# Exploring a minibinder for TsaB

The target is TsaB, the tRNA (adenosine(37)-N6)-threonylcarbamoyltransferase complex dimerization subunit type 1.

Target sequence: MALISGQGVICEYTLNVKATYSERLLPSIDRALRDAGITLDQVEGFAVAIGPGSFTGLRIGLSTVKGLVVAGGQSLVGVSTLEAMAWTLPFCAHPICPILDARKGEIYCALFRHEGDRLIRLMDDAAVAPERLLSRIQQPTVFLGDGLAVYEGLLQSELKELALFPPIVGRGGRAAAVAELGRRRLLSGYRDDLAQLAPHYLRLSEAEVKYAGRCASVGV

Starting binder: MEELEKLFDKDEIEIMKYGIKFFKEKVGKIKFSHKQYLSQLNEEEAKKYKKELNELIKEIIKEN

Computed backbone of the complex, before any changes:
């Protein structure tokens, strides 16, 4: 969670806990506002990471913030988790490939590159087997994200000099990037519809599995 | 609750209550605004949605 203004980052808190997300998010917001001397009704807008990622965590986080904006009337925007991760590497000369562990042998990933001060998307967010991601890498590419805990060894052995990795301190939180991307979209006049904004589910979760006539091959 | 549940499922609404209560606690009042555009609803449906949401907010405030 981060609080920002046009002057920069006011504060940023990184919590690497997934259980009881609502018990952590609201107290963190409270602390940030108190430390900054800002009241909740002075916040002009909210940006929320919409994934990909944990179904439960995304749903709890987004629904909590929906409650805040319903009560306060602020604007809300969703931000791709993978896009926010790519924003953490300014001035990168190489393509950027953020990755998350999608479990079941798959990777959540996307590809980006900088073009001037813009971040250009080269590949849409996807859940893919490692082999498919490897086939997309044709030049030196920077990999980042918590998916490296599982896949760094494979990427290094298969891609060799084409796989670049940031130092471990550069693999940290992205809350300020989510906030800045959200701020830029809000300033451009973009607003998400409160009811339509939903987590970006690239894969059906066990909690949502229905036989809808197209999912027979998923997860087998 | 028909229009609310059309837009937000029961589990989502329950989680939203925590955000509403938190805002009330920290600001001292609800600033509910109809500024949000709901593109899925026609004008009549949007009026029903706003009415149901106001009723939900009133229930949440009474529970305190």
């Amino acid at each position: 969670m981060a609080l920002i203004s046009g002057q920069g980052v006011i504060c940023e808190y990184t919590l690497n806990v997934k259980a009881t997300y609502s018990e952590r998010l609201l107290p963190s917001i409270d602390r940030a506002l108190r430390d900054a001397g800002i009241t909740l009704d002075q916040v002009e807008g909210f940006a929320v990471a919409i994934g990909p990622g944990s179904f439960t965590g995304l749903r709890i986080g987004l629904s909590t913030v929906k409650g805040l904006v319903v009560a306060g009337g602020q604007s809300l925007v969703g931000v791709s988790t993978l896009e926010a991760m790519a924003w953490t590497l300014p001035f990168c000369a190489h393509p950027i490939c953020p990755i998350l562990d999608a479990r079941k042998g798959e990777i959540y990933c996307a590809l980006f590159r900088h073009e001037g001060d813009r971040l250009i998307r080269l590949m849409d967010d996807a859940a893919v087997a490692p082999e498919r991601l490897l086939s997309r890498i044709q030049q030196p590419t920077v990999f980042l994200g918590d998916g490296l805990a599982v896949y760094e060894g494979l990427l290094q052995s298969e891609l060799k000099e084409l796989a670049l990795f940031p130092p471990i301190v550069g693999r940290g939180g992205r809350a300020a990037a989510v906030a800045e991307l959200g701020r830029r979209r809000l300033l451009s006049g973009y607003r998400d519809d409160l009811a339509q904004l939903a987590p970006h589910y690239l894969r059906l979760s066990e909690a949502e599995v229905k036989y809808a006539g197209r999912c027979a091959s998923v997860g087998v | 609750m028909e229009e609310l549940e059309k837009l937000f499922d029961k589990d989502e609404i329950e989680i939203m209550k925590y955000g509403i209560k938190f805002f009330k606690e920290k600001v001292g009042k609800i600033k509910f605004s109809h500024k949000q555009y709901l593109s899925q609803l026609n004008e009549e449906e949007a009026k029903k949605y706003k009415k149901e949401l106001n009723e939900l907010i009133k229930e949440i405030i009474k529970e305190n």

All structures and binding effects here are computed, so they are plausible estimates rather than measurements.

## 1. Mutant I15G/F23I/I30S

What happens when three hydrophobic side chains of the starting binder, the first baseline, shrink?

Prediction: The mutant should bind far worse, with no reliable placement on TsaB. In the baseline, binder I15 rests on target I60, S63 and T64, binder F23 on target L40, D41, A71 and G72, and binder I30 on target A71. Lost nonpolar contact is a likely cause.

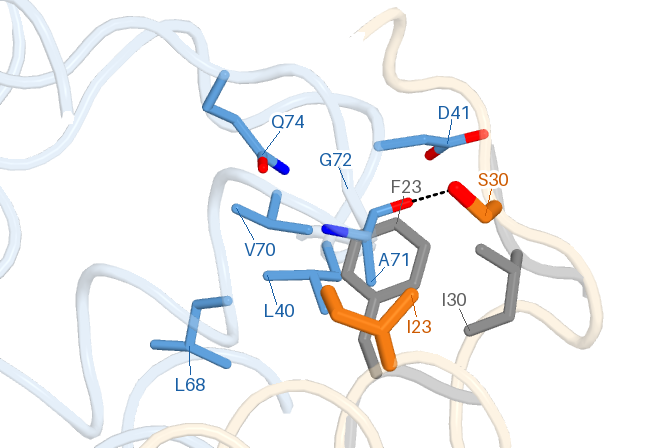
F23I/I30S near target L40 and A71, with old side chains gray, new ones orange and target residues blue. Only one of the repeated predictions is pictured each time, with dashes for its possible hydrogen bonds; some don't hold up in repeat predictions, and the text doesn't count them.

## 2. Mutant F23G/Q36F/L38F/Q40D

How does the binder fare without its F23 ring and with an altered loop?

Prediction: Much worse binding is expected, and the pose is uncertain. Glycine cannot cover target L40 and A71, and binder F36 lacks the amide that hydrogen-bonds to target Q74's backbone. Either loss could contribute.

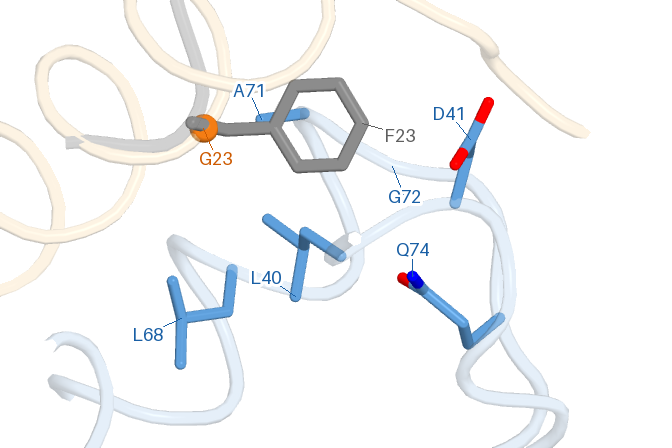
F23G beside target L40, A71 and G72.

## 3. Mutant G19F/F23W/F32I

What if helix 2 gains bulk while the following loop loses a ring?

Prediction: This mutant is predicted to bind far worse and finds no convincing pose. Binder G19 lies close to target T64, G67 and L68, so a ring there may push the helices apart, although the other replacements could also matter.

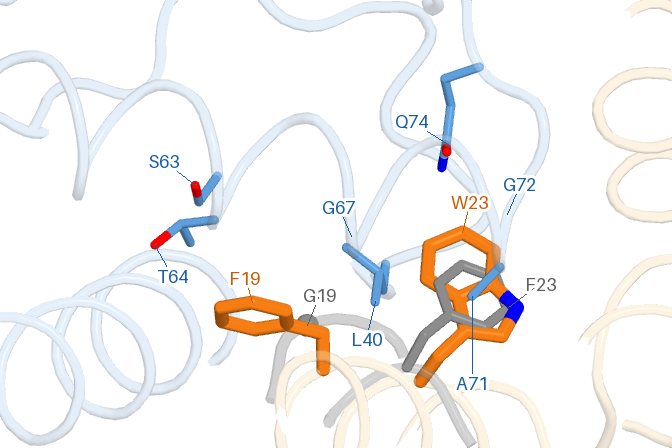
G19F/F23W near target L40, T64, G67 and A71.

## 4. Mutant M16K/Q40R

What do two added positive charges do?

Prediction: Modelled binding is much worse, with no dependable pose. Binder M16 lies against target S63, K66 and G67, so lysine would probably bury a charge beside a like one. The mutant also replaces binder Q40, which touches target Q196.

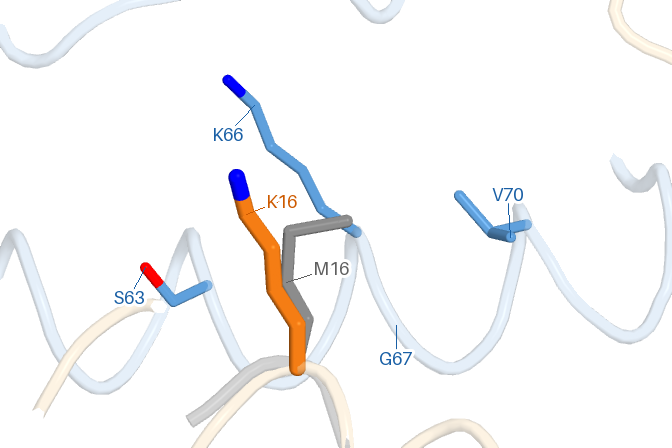
M16K beside target S63, K66 and G67.

## 5. Mutant S33T/H34R/Q40H

How do three polar replacements in the long loop affect binding?

Prediction: The mutant is predicted to bind better and becomes the baseline. Binder T33 sits against target G73, which serine only grazed, and binder H40 adds a hydrogen bond to target D193. Binder Y37 gains hydrogen bonds to the backbone of target G73 and L194, suggesting a better-seated loop. Binder R34 makes no lasting contact.

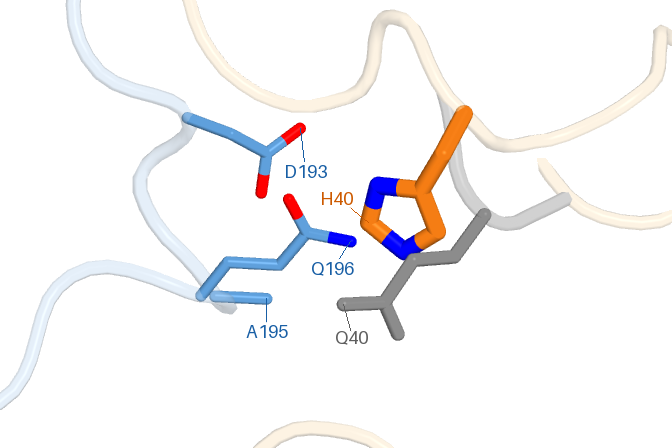
Q40H near target D193 and Q196, with the old binder overlaid on the new pose.

## 6. Mutant F22Y/K31R

What follows from adding a ring hydroxyl and exchanging lysine for arginine?

Prediction: Binding is expected to be worse. Binder Y22 hydrogen-bonds to target D30 but loses phenylalanine's contact with target I29, while binder R31 keeps the salt bridge to target D41 with less packing. The hydroxyl may fit poorly in this largely nonpolar pocket.

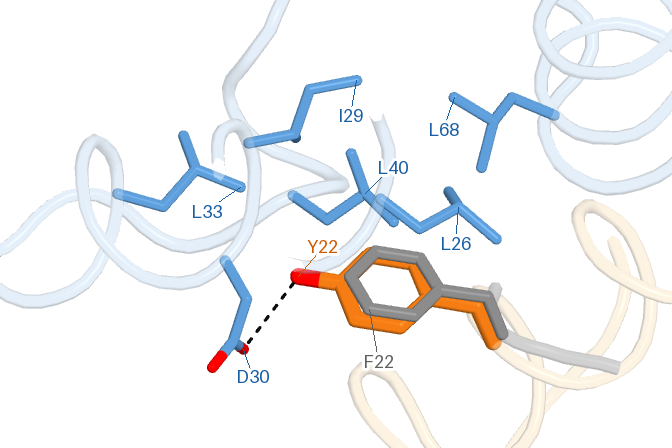
F22Y among target L26, I29, D30 and L68.

## 7. Mutant F23H/L53R

What if two hydrophobic contacts turn polar?

Prediction: The mutant should bind far worse, and its placement is unresolved. Binder F23 covers target L40 and A71, and binder L53 meets target V70. These nonpolar surfaces probably cannot repay the cost of stripping water from histidine or arginine.

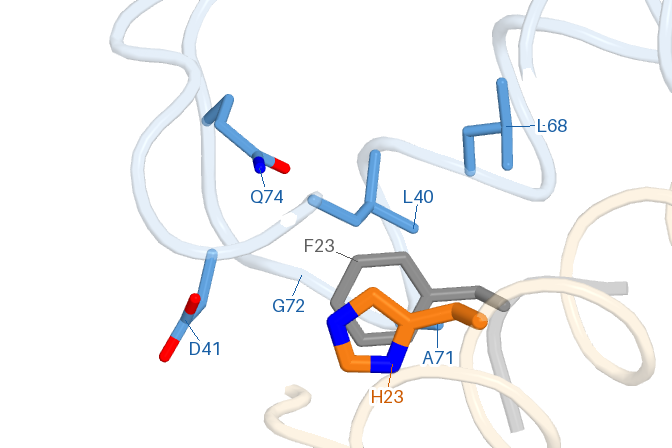
F23H near target L40 and A71.

## 8. Mutant I15G/V27F

How does moving bulk along helix 2 play out?

Prediction: Worse binding is predicted. Binder G15 loses isoleucine's contact with target I60 and only skims S63 and T64. Binder F27 reaches target L33 but leaves D41, and binder I20 loses target V70 and A71, suggesting a less snug helix.

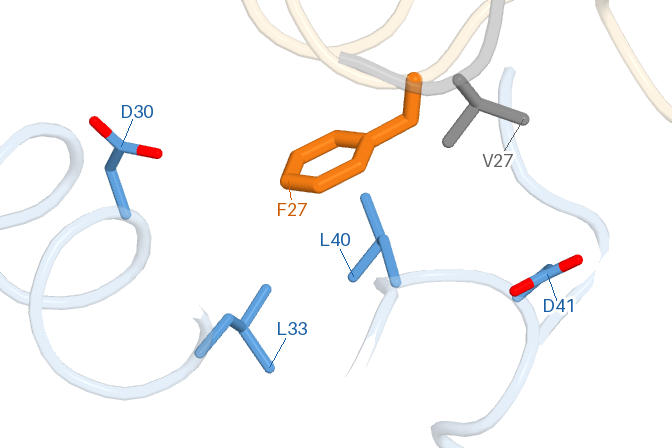
V27F beside target L33, L40 and D41.

## 9. Mutant D9W/E12Q/Y37V

What comes of replacing two acidic residues and the loop tyrosine?

Prediction: Computed binding is far worse, with no trustworthy pose. Neutral replacements cannot keep the salt bridges from binder D9 and E12 to target R59 and K66. Valine also lacks tyrosine's reach and hydroxyl, so several losses may combine.

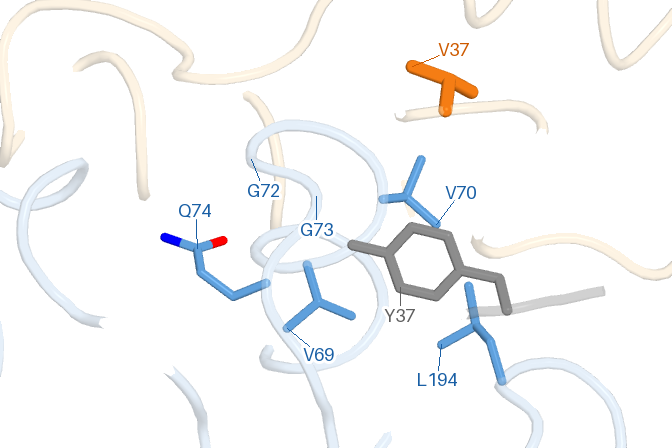
Y37V near target V69, G73 and L194, with the mutant overlaid on the baseline pose.

## 10. Mutant I15Q/Y37I/L53Y

What if the helices gain polar groups while the loop loses one?

Prediction: It is predicted to bind much worse, and no clear pose emerges. Glutamine puts an amide by nonpolar target I60, isoleucine cannot make tyrosine's side-chain hydrogen bonds to the target backbone, and binder Y53 may crowd target V70.

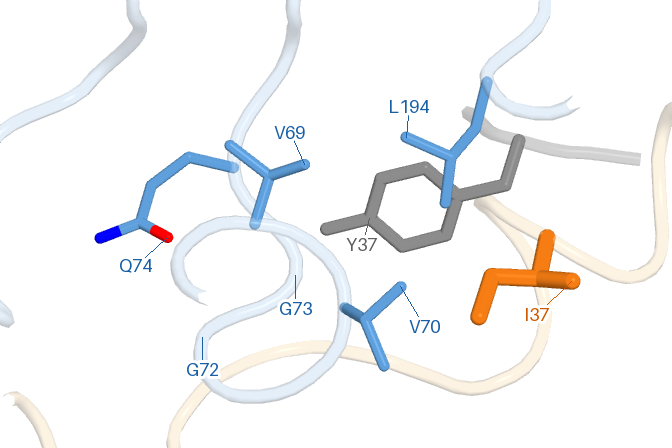
Y37I near target V69, G73 and Q74, with the mutant overlaid on the baseline pose.

## 11. Mutant G19W/H40Q

What happens with tryptophan at binder position 19 and glutamine back at 40?

Prediction: Far worse binding is expected, without a settled pose. Both mutants with a ring at 19 fare alike, suggesting that only a small residue fits against target T64, G67 and L68, though neither isolates that replacement.

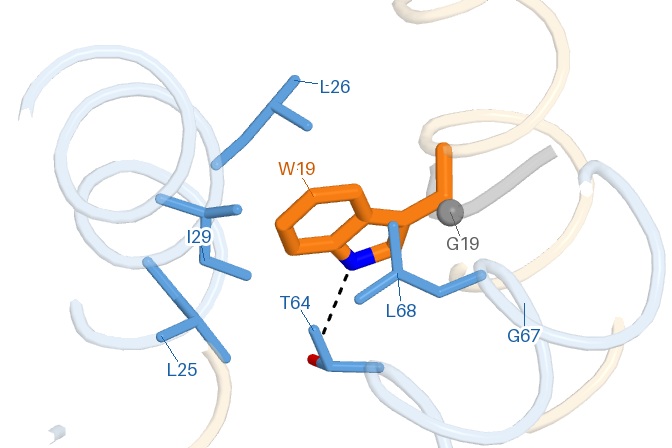
G19W facing target L26, T64, G67 and L68.

## 12. Mutant E12D/F23M/I30L

How do three replacements that preserve charge or hydrophobicity fare?

Prediction: The mutant is modelled to bind far worse. Binder D12 pairs with target R59 instead of K66, and binder M23 touches target L68 instead of D41. Binder L30 still meets target A71, but binder K31 loses its salt bridge to target D41. The altered charge pairs may matter, but the contacts do not clearly explain so large a drop.

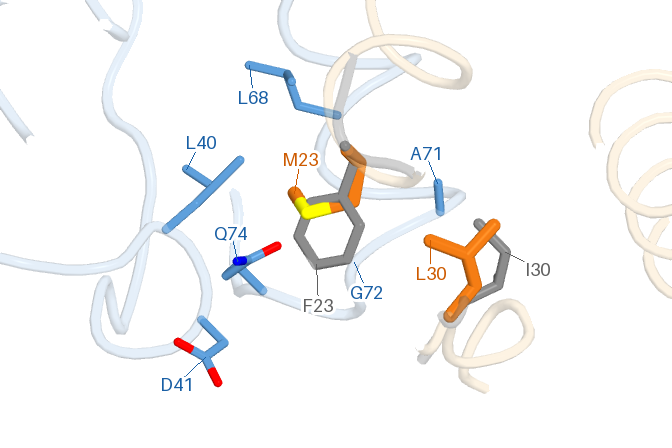
F23M/I30L near target L40, D41, L68 and A71.

## 13. Mutant E3I/H40Q

What if glutamine returns to binder position 40 alongside an isoleucine in helix 1?

Prediction: Better binding is predicted, making this the baseline. Binder I3 has no persistent target contact, and Q40 gives up histidine's hydrogen bond to target D193, while binder S39 gains one to it. These contacts leave the improvement unexplained.

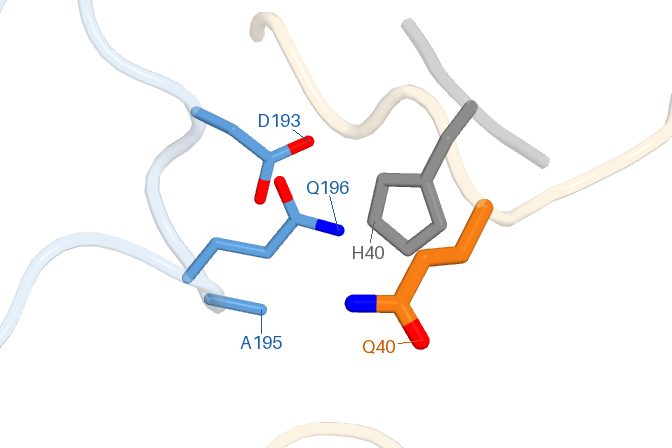
H40Q beside target D193, A195 and Q196.

## 14. Mutant K24I/Q36N/A46L/L53V

What results from shortening two contact residues and adding hydrophobic ones elsewhere?

Prediction: This mutant is expected to bind better and is carried forward. Binder N36 keeps the hydrogen bond to target V69's backbone and now touches G73, whose backbone also bonds to binder T33. Binder V53 still meets target V70, while binder I24 and L46 stay off the interface. A closer-fitting loop may be responsible.

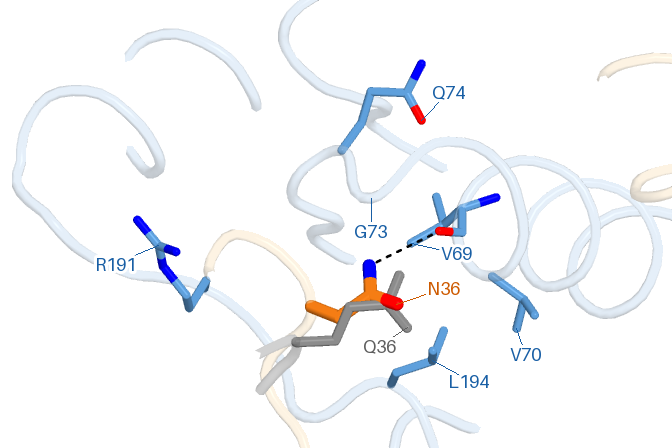
Q36N near target V69 and G73.

## 15. Mutant M16K/V53W

How does the new baseline respond to lysine at 16 and tryptophan at 53?

Prediction: Computed binding is much worse, with the pose in doubt. Lysine again faces target K66, supporting the idea of an unfavorable charge, though tryptophan could also be too large beside target V70.

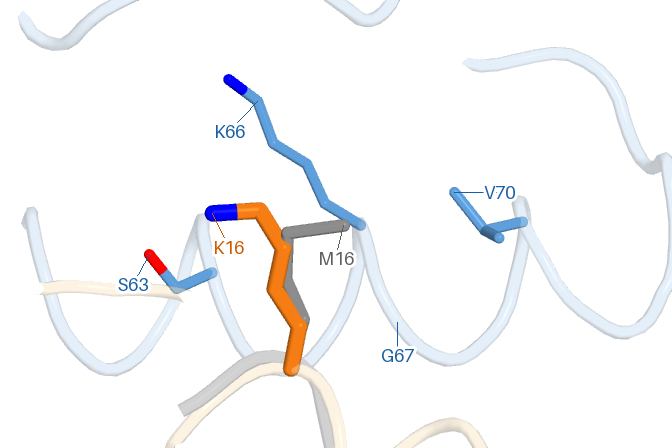
M16K near target K66, G67 and V70.

## 16. Mutant F23M/I57V

What does methionine at binder position 23 do when paired with a smaller residue in helix 3?

Prediction: The mutant is predicted to bind better and becomes the baseline. Binder M23 keeps target L40, A71 and G72 and trades D41 for L68, plausibly suiting its flexible, nonpolar chain. Binder V57 stays off the interface, while T33 and Y37 gain hydrogen bonds to target V69 and S75, respectively. Binder K31 again loses its salt bridge, so mutant 12's drop more likely involves E12D or I30L, although the baselines differ.

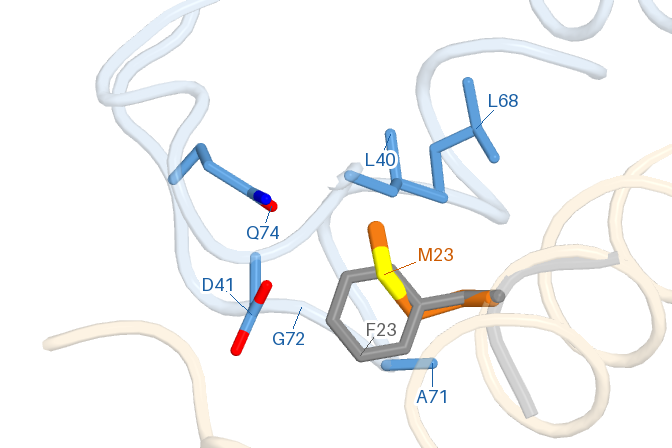
F23M among target L40, L68, A71 and G72.

## 17. Mutant D11E/F22P

What do a longer acid and a proline do in helix 2?

Prediction: Far worse binding is expected. Binder E11 gains a salt bridge to target R59, but binder P22 only brushes the pocket of target L26, L40 and L68 that phenylalanine filled. Lost packing and a strained helix probably outweigh the new charge pair.

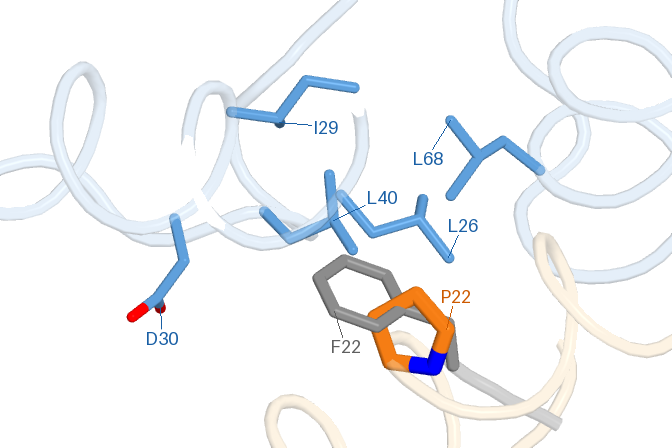
F22P facing target L26, I29, L40 and L68.

## The resulting design

Mutant 16 is the best overall and is predicted to bind far better than the start. It carries E3I/F23M/K24I/S33T/H34R/Q36N/A46L/L53V/I57V.

Final binder: MEILEKLFDKDEIEIMKYGIKFMIEKVGKIKFTRKNYLSQLNEEELKKYKKEVNELVKEIIKEN

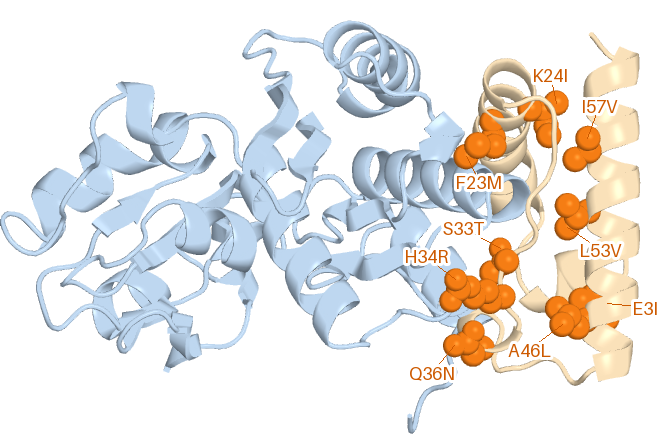
The final complex, with the target pale blue, the binder pale orange and side chains that differ from the start as orange spheres.

## What TsaB wants from a binder

Every mutant combines replacements, so preferences at single positions are inferences. The predictions favor a hydrophobic face on binder helix 2: I15 against target I60, M16 and I20 over target G67, F22 in the pocket around target L26 and L68, and methionine or phenylalanine at 23 against target L40 and A71. Glycine at 19 appears to let this face approach closely.

Charge pairs flank it, with binder D9 and E12 meeting target R59 and K66, and binder K26 meeting target D30. In the binder's long loop, the predictions favor hydrogen-bonding side chains at T33, Y37 and S39, which reach target V69, S75 and D193, respectively. A modest aliphatic residue at binder position 53 covers target V70.

The predictions disfavor binders with rings at 19, glycine or glutamine at 15, lysine at 16, tyrosine or proline at 22, tiny or polar residues at 23, aliphatic residues at 37, large ones at 53, or neutral residues in place of the acids at 9 and 12.